Target, a bacterial methylated-DNA--protein-cysteine methyltransferase: MTVPNLFEQVYGLVRQVPSGRVVTYGQVAWALGRPRIARQVGWAMRACPNDVPWHRVVNGQGRLSTRPKIGNVNPQRMLLEAEGVHFELDGRIDLVVYGWDGWQQG

Starting nanobody (VHH): EVQLVESGGGLVQPGGSLTLSCAASGSTFRIVLMAWYRQAPGKKRELVAGIVNIGAAKYMDSVKGRFTISRDNAKNSVYLQMNSLRAEDTAVYYCAAHELPRLDYVYWGQGTLVTVSS

Computed backbone of the complex, before any changes:
Amino acid sequence: MTVPNLFEQVYGLVRQVPSGRVVTYGQVAWALGRPRIARQVGWAMRACPNDVPWHRVVNGQGRLSTRPKIGNVNPQRMLLEAEGVHFELDGRIDLVVYGWDGWQQG
Amino acid sequence: EVQLVESGGGLVQPGGSLTLSCAASGSTFRIVLMAWYRQAPGKKRELVAGIVNIGAAKYMDSVKGRFTISRDNAKNSVYLQMNSLRAEDTAVYYCAAHELPRLDYVYWGQGTLVTVSS
């Protein structure tokens, strides 16, 4: 029996986020019982396996952590828009509408 | 490391069609977005079309309805079907690939020239 390492625990939580919903780095950290590790959640998303829906994790303001350097293409935005997430004119996601708060606490 | 090789450029008359192809090789498992950019002489490089691994695509306004981007994940390849070509589509077309987790890091091909002329 092996306790999953921190990144594996993060991936397990993020895989549960449904299509068309987002969570914040802080929400993931809180769901692990470790509210101060939001930065490490960000590191996990950069290293994640391809089956982890990393694109559904945004910052506390509803903003994406990445910006394209060339053109107006952001892969995270494209993935979220394909799932029905609407972006405001200033590039934010309305977390009241699209935020997910659903991890079960036993 | 990812290498991109474009093909399919050439000379075509206005109203004609071309298909550009781009094959990616190397460590391609982290590629999320593949895209076509173009650069005409004296102009800034501009996005033409992009497609993410799940098939969602985005187009610049001037090519919507005329160009179609598609992707074959098994072959690590992206295609640009260009129809109803116009003189202003003349440019060097570059294939680009954007990597997870470095979404701001871009691999570029060498480019393929498309000339639309009578």

The site combined a largely nonpolar helical surface, formed by target W54, P75, M78 and L79, with a loop carrying T66, K69, I70 and V73. Target R46 and N50 added polar groups. The nanobody met the helical surface with V32 and L33 of CDR1, V52, I54 and K58 of CDR2, and L100 and L103 of CDR3, while framework residues Y37, L47 and W108 lay against the loop. Numbering is sequential along each chain and follows no antibody scheme. All structures and effects on binding were computed, and none was tested by experiment. Each variant was made from the parent sequence, meaning the best nanobody up to that point.

L33F+A56L+A57W+L100Q, spread over all three CDRs, was predicted to weaken binding. In the parent sequence, L33 lay against target V73, P75 and M78, L100 met target W54, and both alanines only grazed the surface. The variant could not be placed reliably on the target. Added bulk may have been responsible, but no single replacement could be blamed.

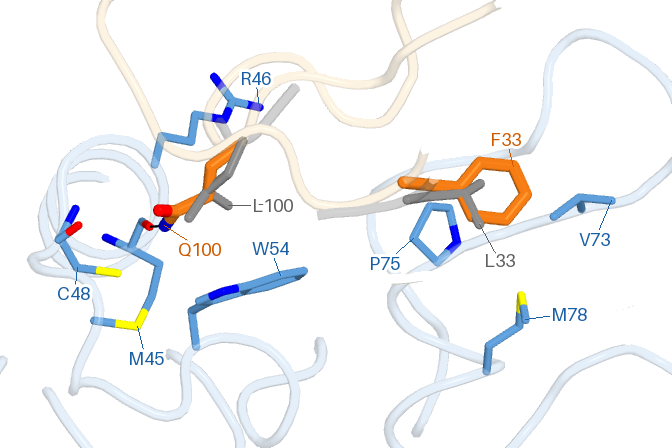
L33F and L100Q near target W54, V73, P75 and M78, with old side chains in gray, new ones in orange and target residues in blue. The close-ups each come from a single predicted structure, whose polar contacts are dashed; the description keeps to bonds found in a majority of the models.

A57F, in CDR2, gave a poorer predicted binder. The alanine had only brushed target M78, and with phenylalanine the binding orientation became uncertain. Aromatic rings often pair well with methionine, but this position may have lacked the room or direction for one.

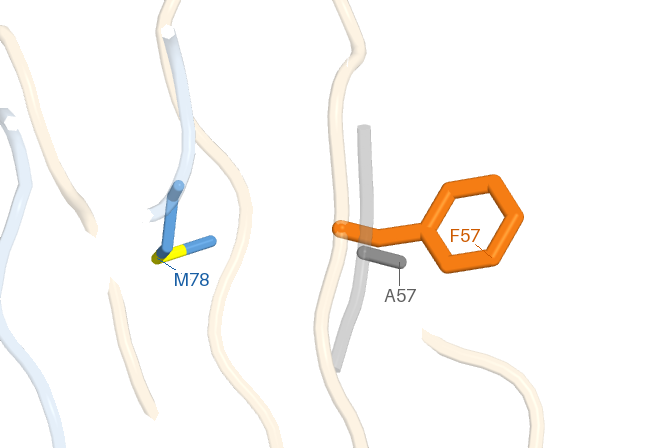
A57F beside target M78.

L103I, in CDR3, left predicted binding about the same and was not kept. Leucine touched target W54 and T66, whereas isoleucine retained only T66. Binder V106 gained contact with target I70, which may have offset the loss.

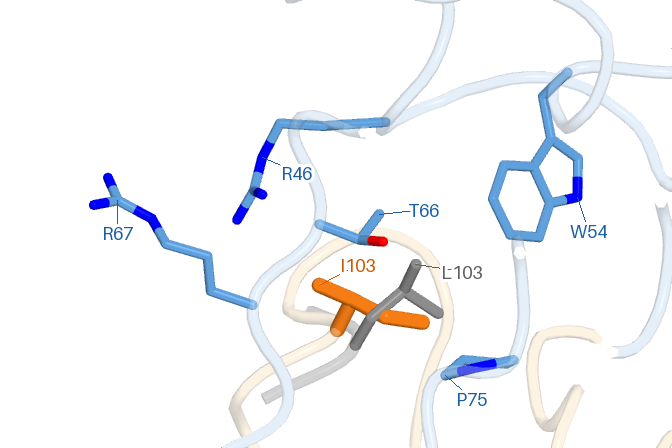
L103I with target R46, W54, T66 and P75.

G50Y+A56Q+P101T+R102E, in CDR2 and CDR3, was predicted to weaken binding. Of the original residues, only P101 made a substantial contact, with target R46. The variant had no dependable modeled arrangement, so crowding by tyrosine, loss of the rigid proline and reversal of charge all remained possible causes.

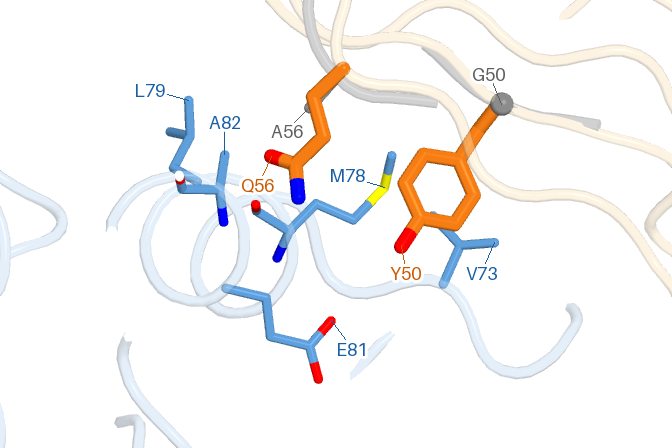
A56Q and G50Y laid onto the parent sequence's pose, near target V73, M78, L79, E81 and A82.

G50A, in CDR2, was predicted to strengthen binding and entered the parent sequence. Glycine had scarcely reached target M78, while alanine rested against both V73 and M78. A single methyl group apparently filled a small nonpolar gap. The earlier tyrosine may have been too large for that space, although it had not been tried alone.

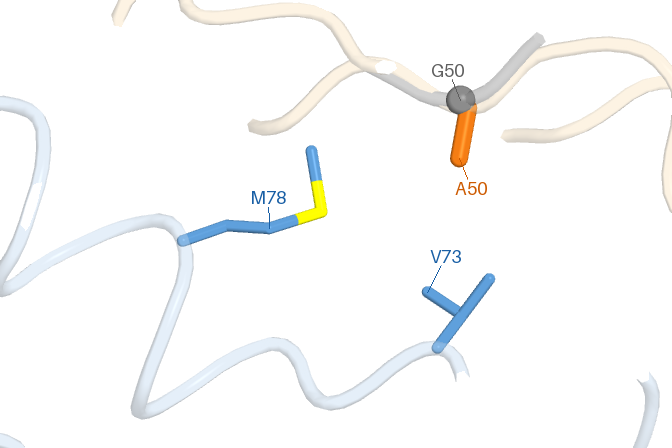
G50A with target V73 and M78.

R102S, in CDR3, made little difference to predicted binding, and arginine stayed. Neither residue held a lasting contact with the target, which fitted the tolerance for losing a long, charged side chain.

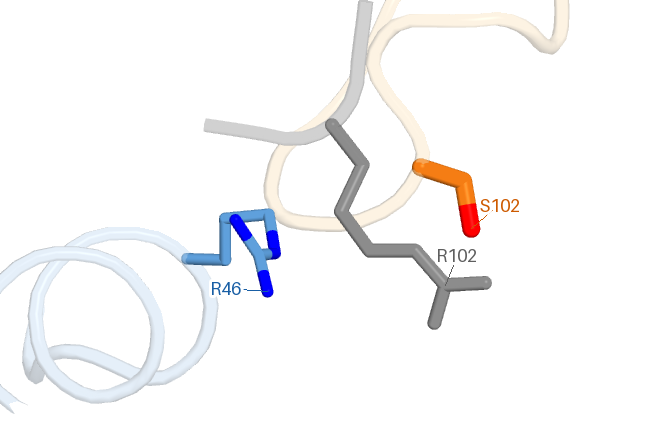
R102S near target R46.

V52Y, in CDR2, produced a far poorer predicted binder. Valine had sat against target M78 and L79, and the tyrosine variant yielded no trustworthy placement. This helical surface probably suited a compact aliphatic group and left too little space for a large ring with a polar tip.

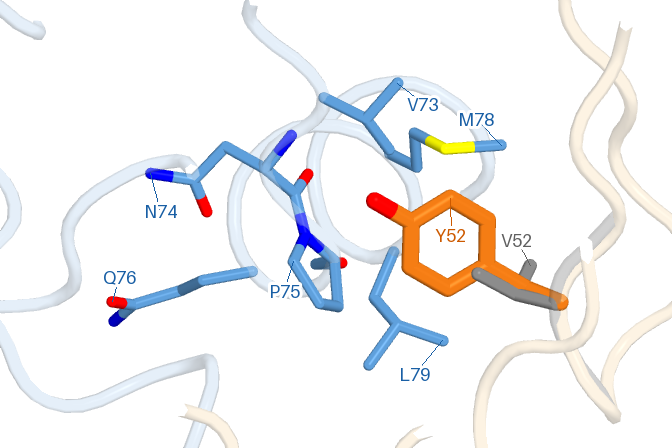
V52Y laid onto the parent sequence's pose, among target V73, P75, M78 and L79.

H98T, in CDR3, made a better predicted binder and was carried forward. Histidine had only skimmed target K69. Threonine made contact with target I70, and binder V52 additionally reached target P75. The smaller side chain may have let the nanobody settle more closely against the loop.

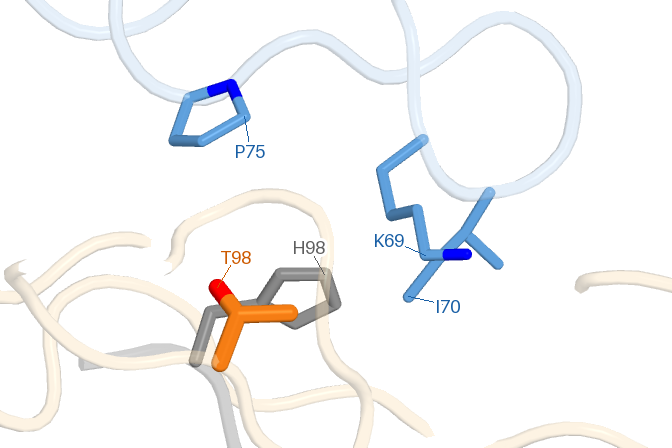
H98T with target K69, I70 and P75.

L100G, in CDR3, was predicted to strengthen binding greatly, and it joined G50A and H98T in the parent sequence. Leucine had leaned on target W54, which glycine hardly reached. Contacts appeared elsewhere, however: binder V32 with target P75, binder L47 with target N72, and binder P101 with target C48. Removing the side chain, or allowing backbone angles open to glycine, plausibly improved the fit of the surrounding interface. A residue could thus touch the target and still be worth removing.

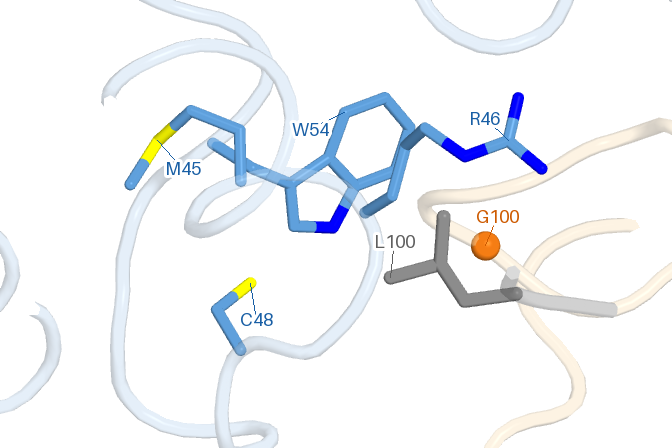
L100G near target M45, R46, C48 and W54.

R30I, in CDR1, was predicted to weaken binding. Arginine had hydrogen-bonded to the backbone of target C48, whereas isoleucine lay against target N50 and formed a backbone hydrogen bond with it. Binder F29 lost its own bond to N50, binder Y37 lost one to the backbone of target G71, and binder V32 shifted from target P75 to L79. The new contacts apparently did not repay these losses.

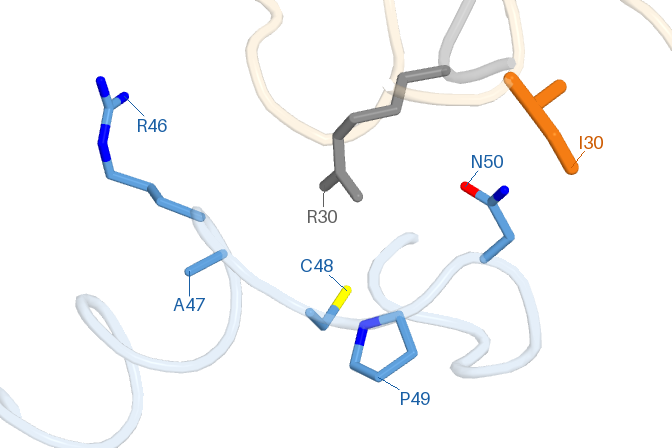
R30I beside the target stretch from R46 to N50.

With P101L, in CDR3, the nanobody became a much poorer predicted binder. Proline had fitted against target R46, C48 and W54. Leucine gave up C48 and reached M45 and T66, but binder L103 lost target W54, binder L47 lost target N72, and the hydrogen bond from binder R30 moved from target C48 to A47. Proline's ring probably maintained a loop shape that mattered more than leucine's longer reach.

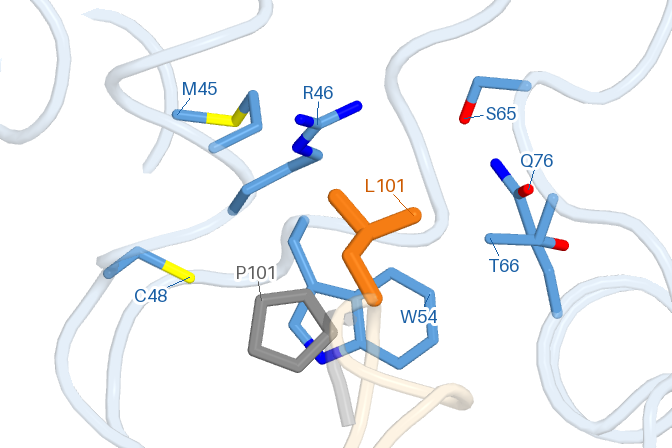
P101L among target M45, R46, C48, W54 and T66.

R30I+L33F+I54V+V106D was predicted to strengthen binding, and all four replacements passed into the parent sequence. In CDR1, F33 kept leucine's contacts with target V73 and P75 and added K69 and M78, while I30 traded the hydrogen bond to target C48 for contact with N50. In CDR2, V54 retained target L79 but lost A82. In CDR3, D106 gave up valine's contact with target I70 and formed a salt bridge with K69. The broader ring and the charge pair were both plausible sources of the gain, but their effects were not separated. R30I had been unfavorable alone, so it was either outweighed or better tolerated in this company.

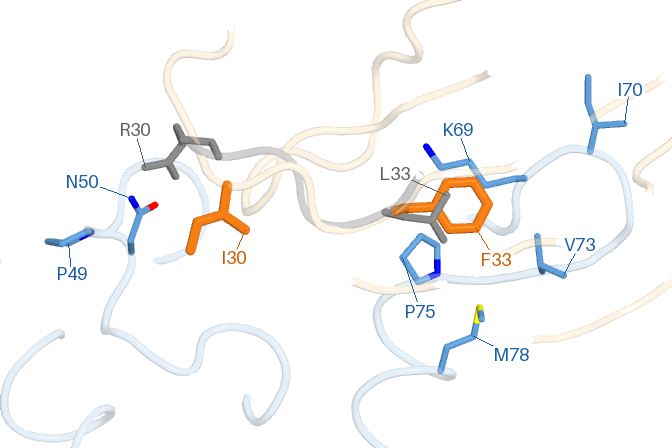
L33F and R30I with target N50, K69, V73, P75 and M78.

I30L left predicted binding essentially unchanged, so isoleucine remained. Close packing with target N50 gave way to a backbone hydrogen bond to the same residue, and binder V32 lost target L79. This part of CDR1 seemed indifferent to which of the two isomers it carried.

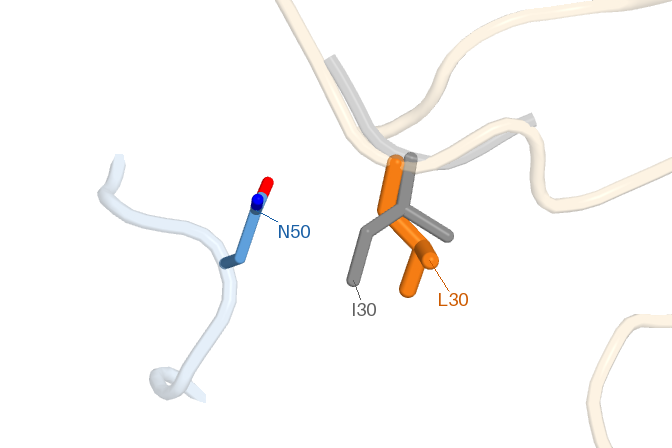
I30L beside target N50.

D106I resulted in a poorer predicted binder. The salt bridge to target K69 disappeared, and isoleucine found no stable partner. Binder T98 also lost its packing against K69 and binder P101 lost target M45, although binder A50 gained target M78. This single replacement supported the value of a negative charge facing the target's lysine.

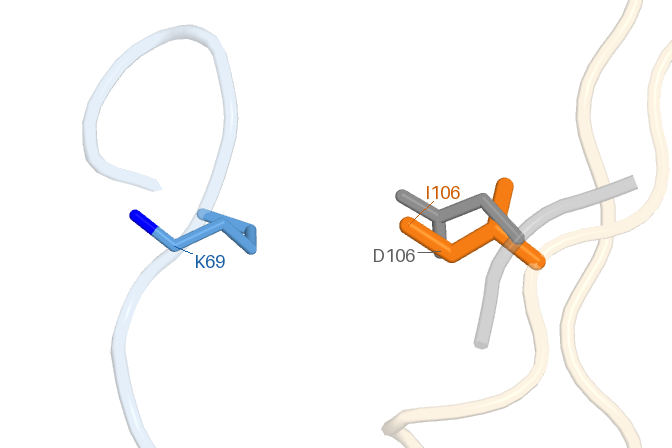
D106I beside target K69.

T98V was about neutral for predicted binding and was not adopted. Threonine by now both touched target K69 and hydrogen-bonded to it. Valine, similar in shape but without a hydroxyl, kept only the packing, and binder V52 lost target P75. Together with the earlier change from histidine, this suggested that a small, branched shape mattered more here than the hydrogen bond.

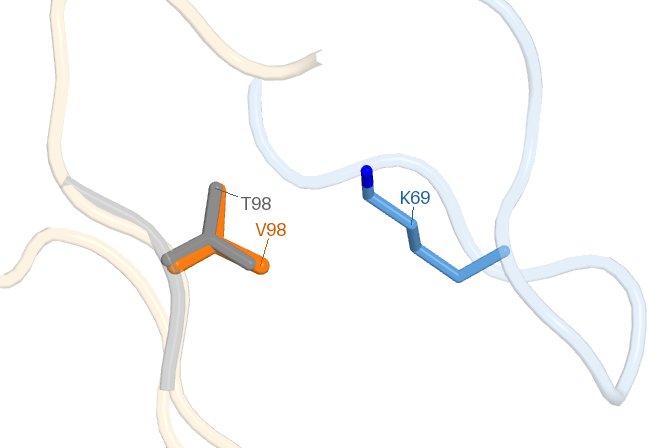
T98V next to target K69.

I30R+F33L+R102D+D106V, which included three returns to starting residues, was predicted to weaken binding sharply. R30 hydrogen-bonded to the backbone of target R46 and C48, but L33 kept only target P75 from the broad patch that phenylalanine had covered. V106 touched target K69 and I70 without a salt bridge. D102 hardly met target R46 despite its complementary charge, whereas R102 had by then come to rest against it. The losses at positions 33 and 106 offered a likely explanation, though R102D could also have contributed.

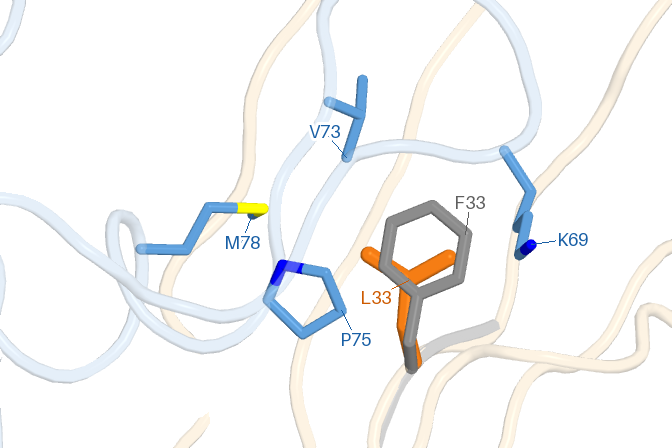
F33L with target K69, V73, P75 and M78.

V54I+T98H+G100L+D106V, all returns to starting residues, was a far poorer predicted binder. I54 regained target A82, and L100 lay against target W54 and P75. Meanwhile H98 and the unchanged F33 exchanged target K69 for I70, and V106 made no persistent contact. Added nonpolar contact apparently could not make up for the disruption around K69. The result agreed with the earlier single replacements at positions 98, 100 and 106, without showing the share of each.

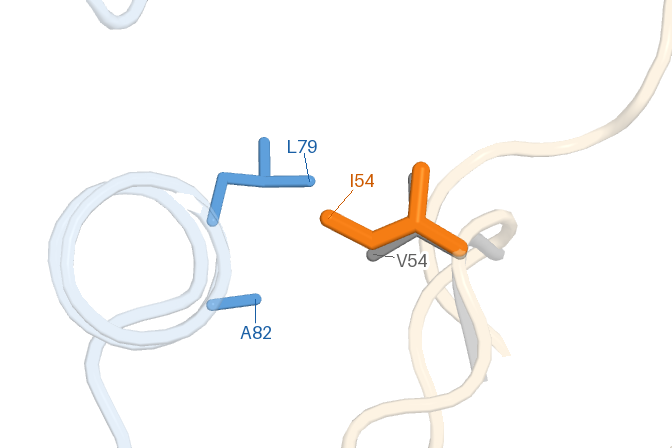
V54I near target L79 and A82.

The best design overall carried R30I+L33F+G50A+I54V+H98T+L100G+V106D. It was a far better predicted binder than the starting nanobody, and its interface was modeled with confidence.

Final sequence: EVQLVESGGGLVQPGGSLTLSCAASGSTFIIVFMAWYRQAPGKKRELVAAIVNVGAAKYMDSVKGRFTISRDNAKNSVYLQMNSLRAEDTAVYYCAATEGPRLDYDYWGQGTLVTVSS

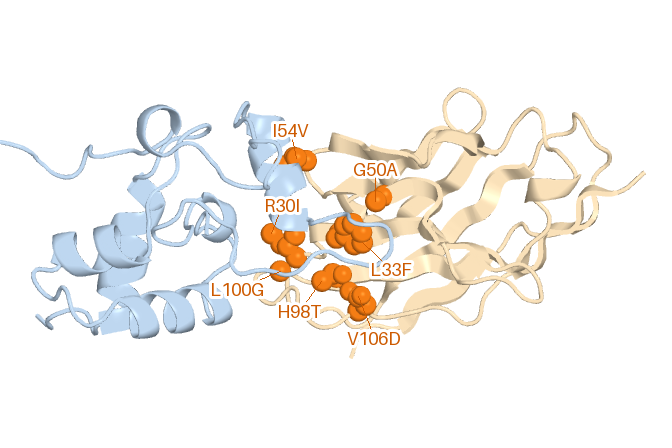
The whole final complex, with the target in pale blue, the binder in pale orange and side chains that differ from the start as orange spheres.

The predictions favored a binder that covered the target's nonpolar surface closely and paired with nearby charges. In the best design, aromatic F33 spanned target K69, V73, P75 and M78, compact V32, V52 and V54 gathered around target L79, and P101 and L103 met target W54. Framework Y37 and L47 held the target loop at I70, G71 and V73. Acidic D106 opposite target K69 was the best-supported charge pair. Binder K58 and D104 also formed salt bridges, with target E81 and R46 respectively, but were never varied.

Small side chains were favored at several binder positions: glycine at 100 above all, threonine or valine at 98, and alanine at 50, although its direct contacts did not persist in the final model. Position 30 accepted isoleucine or leucine in the final background. The changes to avoid, by these predictions, were large aromatic rings at 52 or 57, a return to leucine at 100, loss of the proline at 101, and a nonpolar residue in place of the aspartate at 106.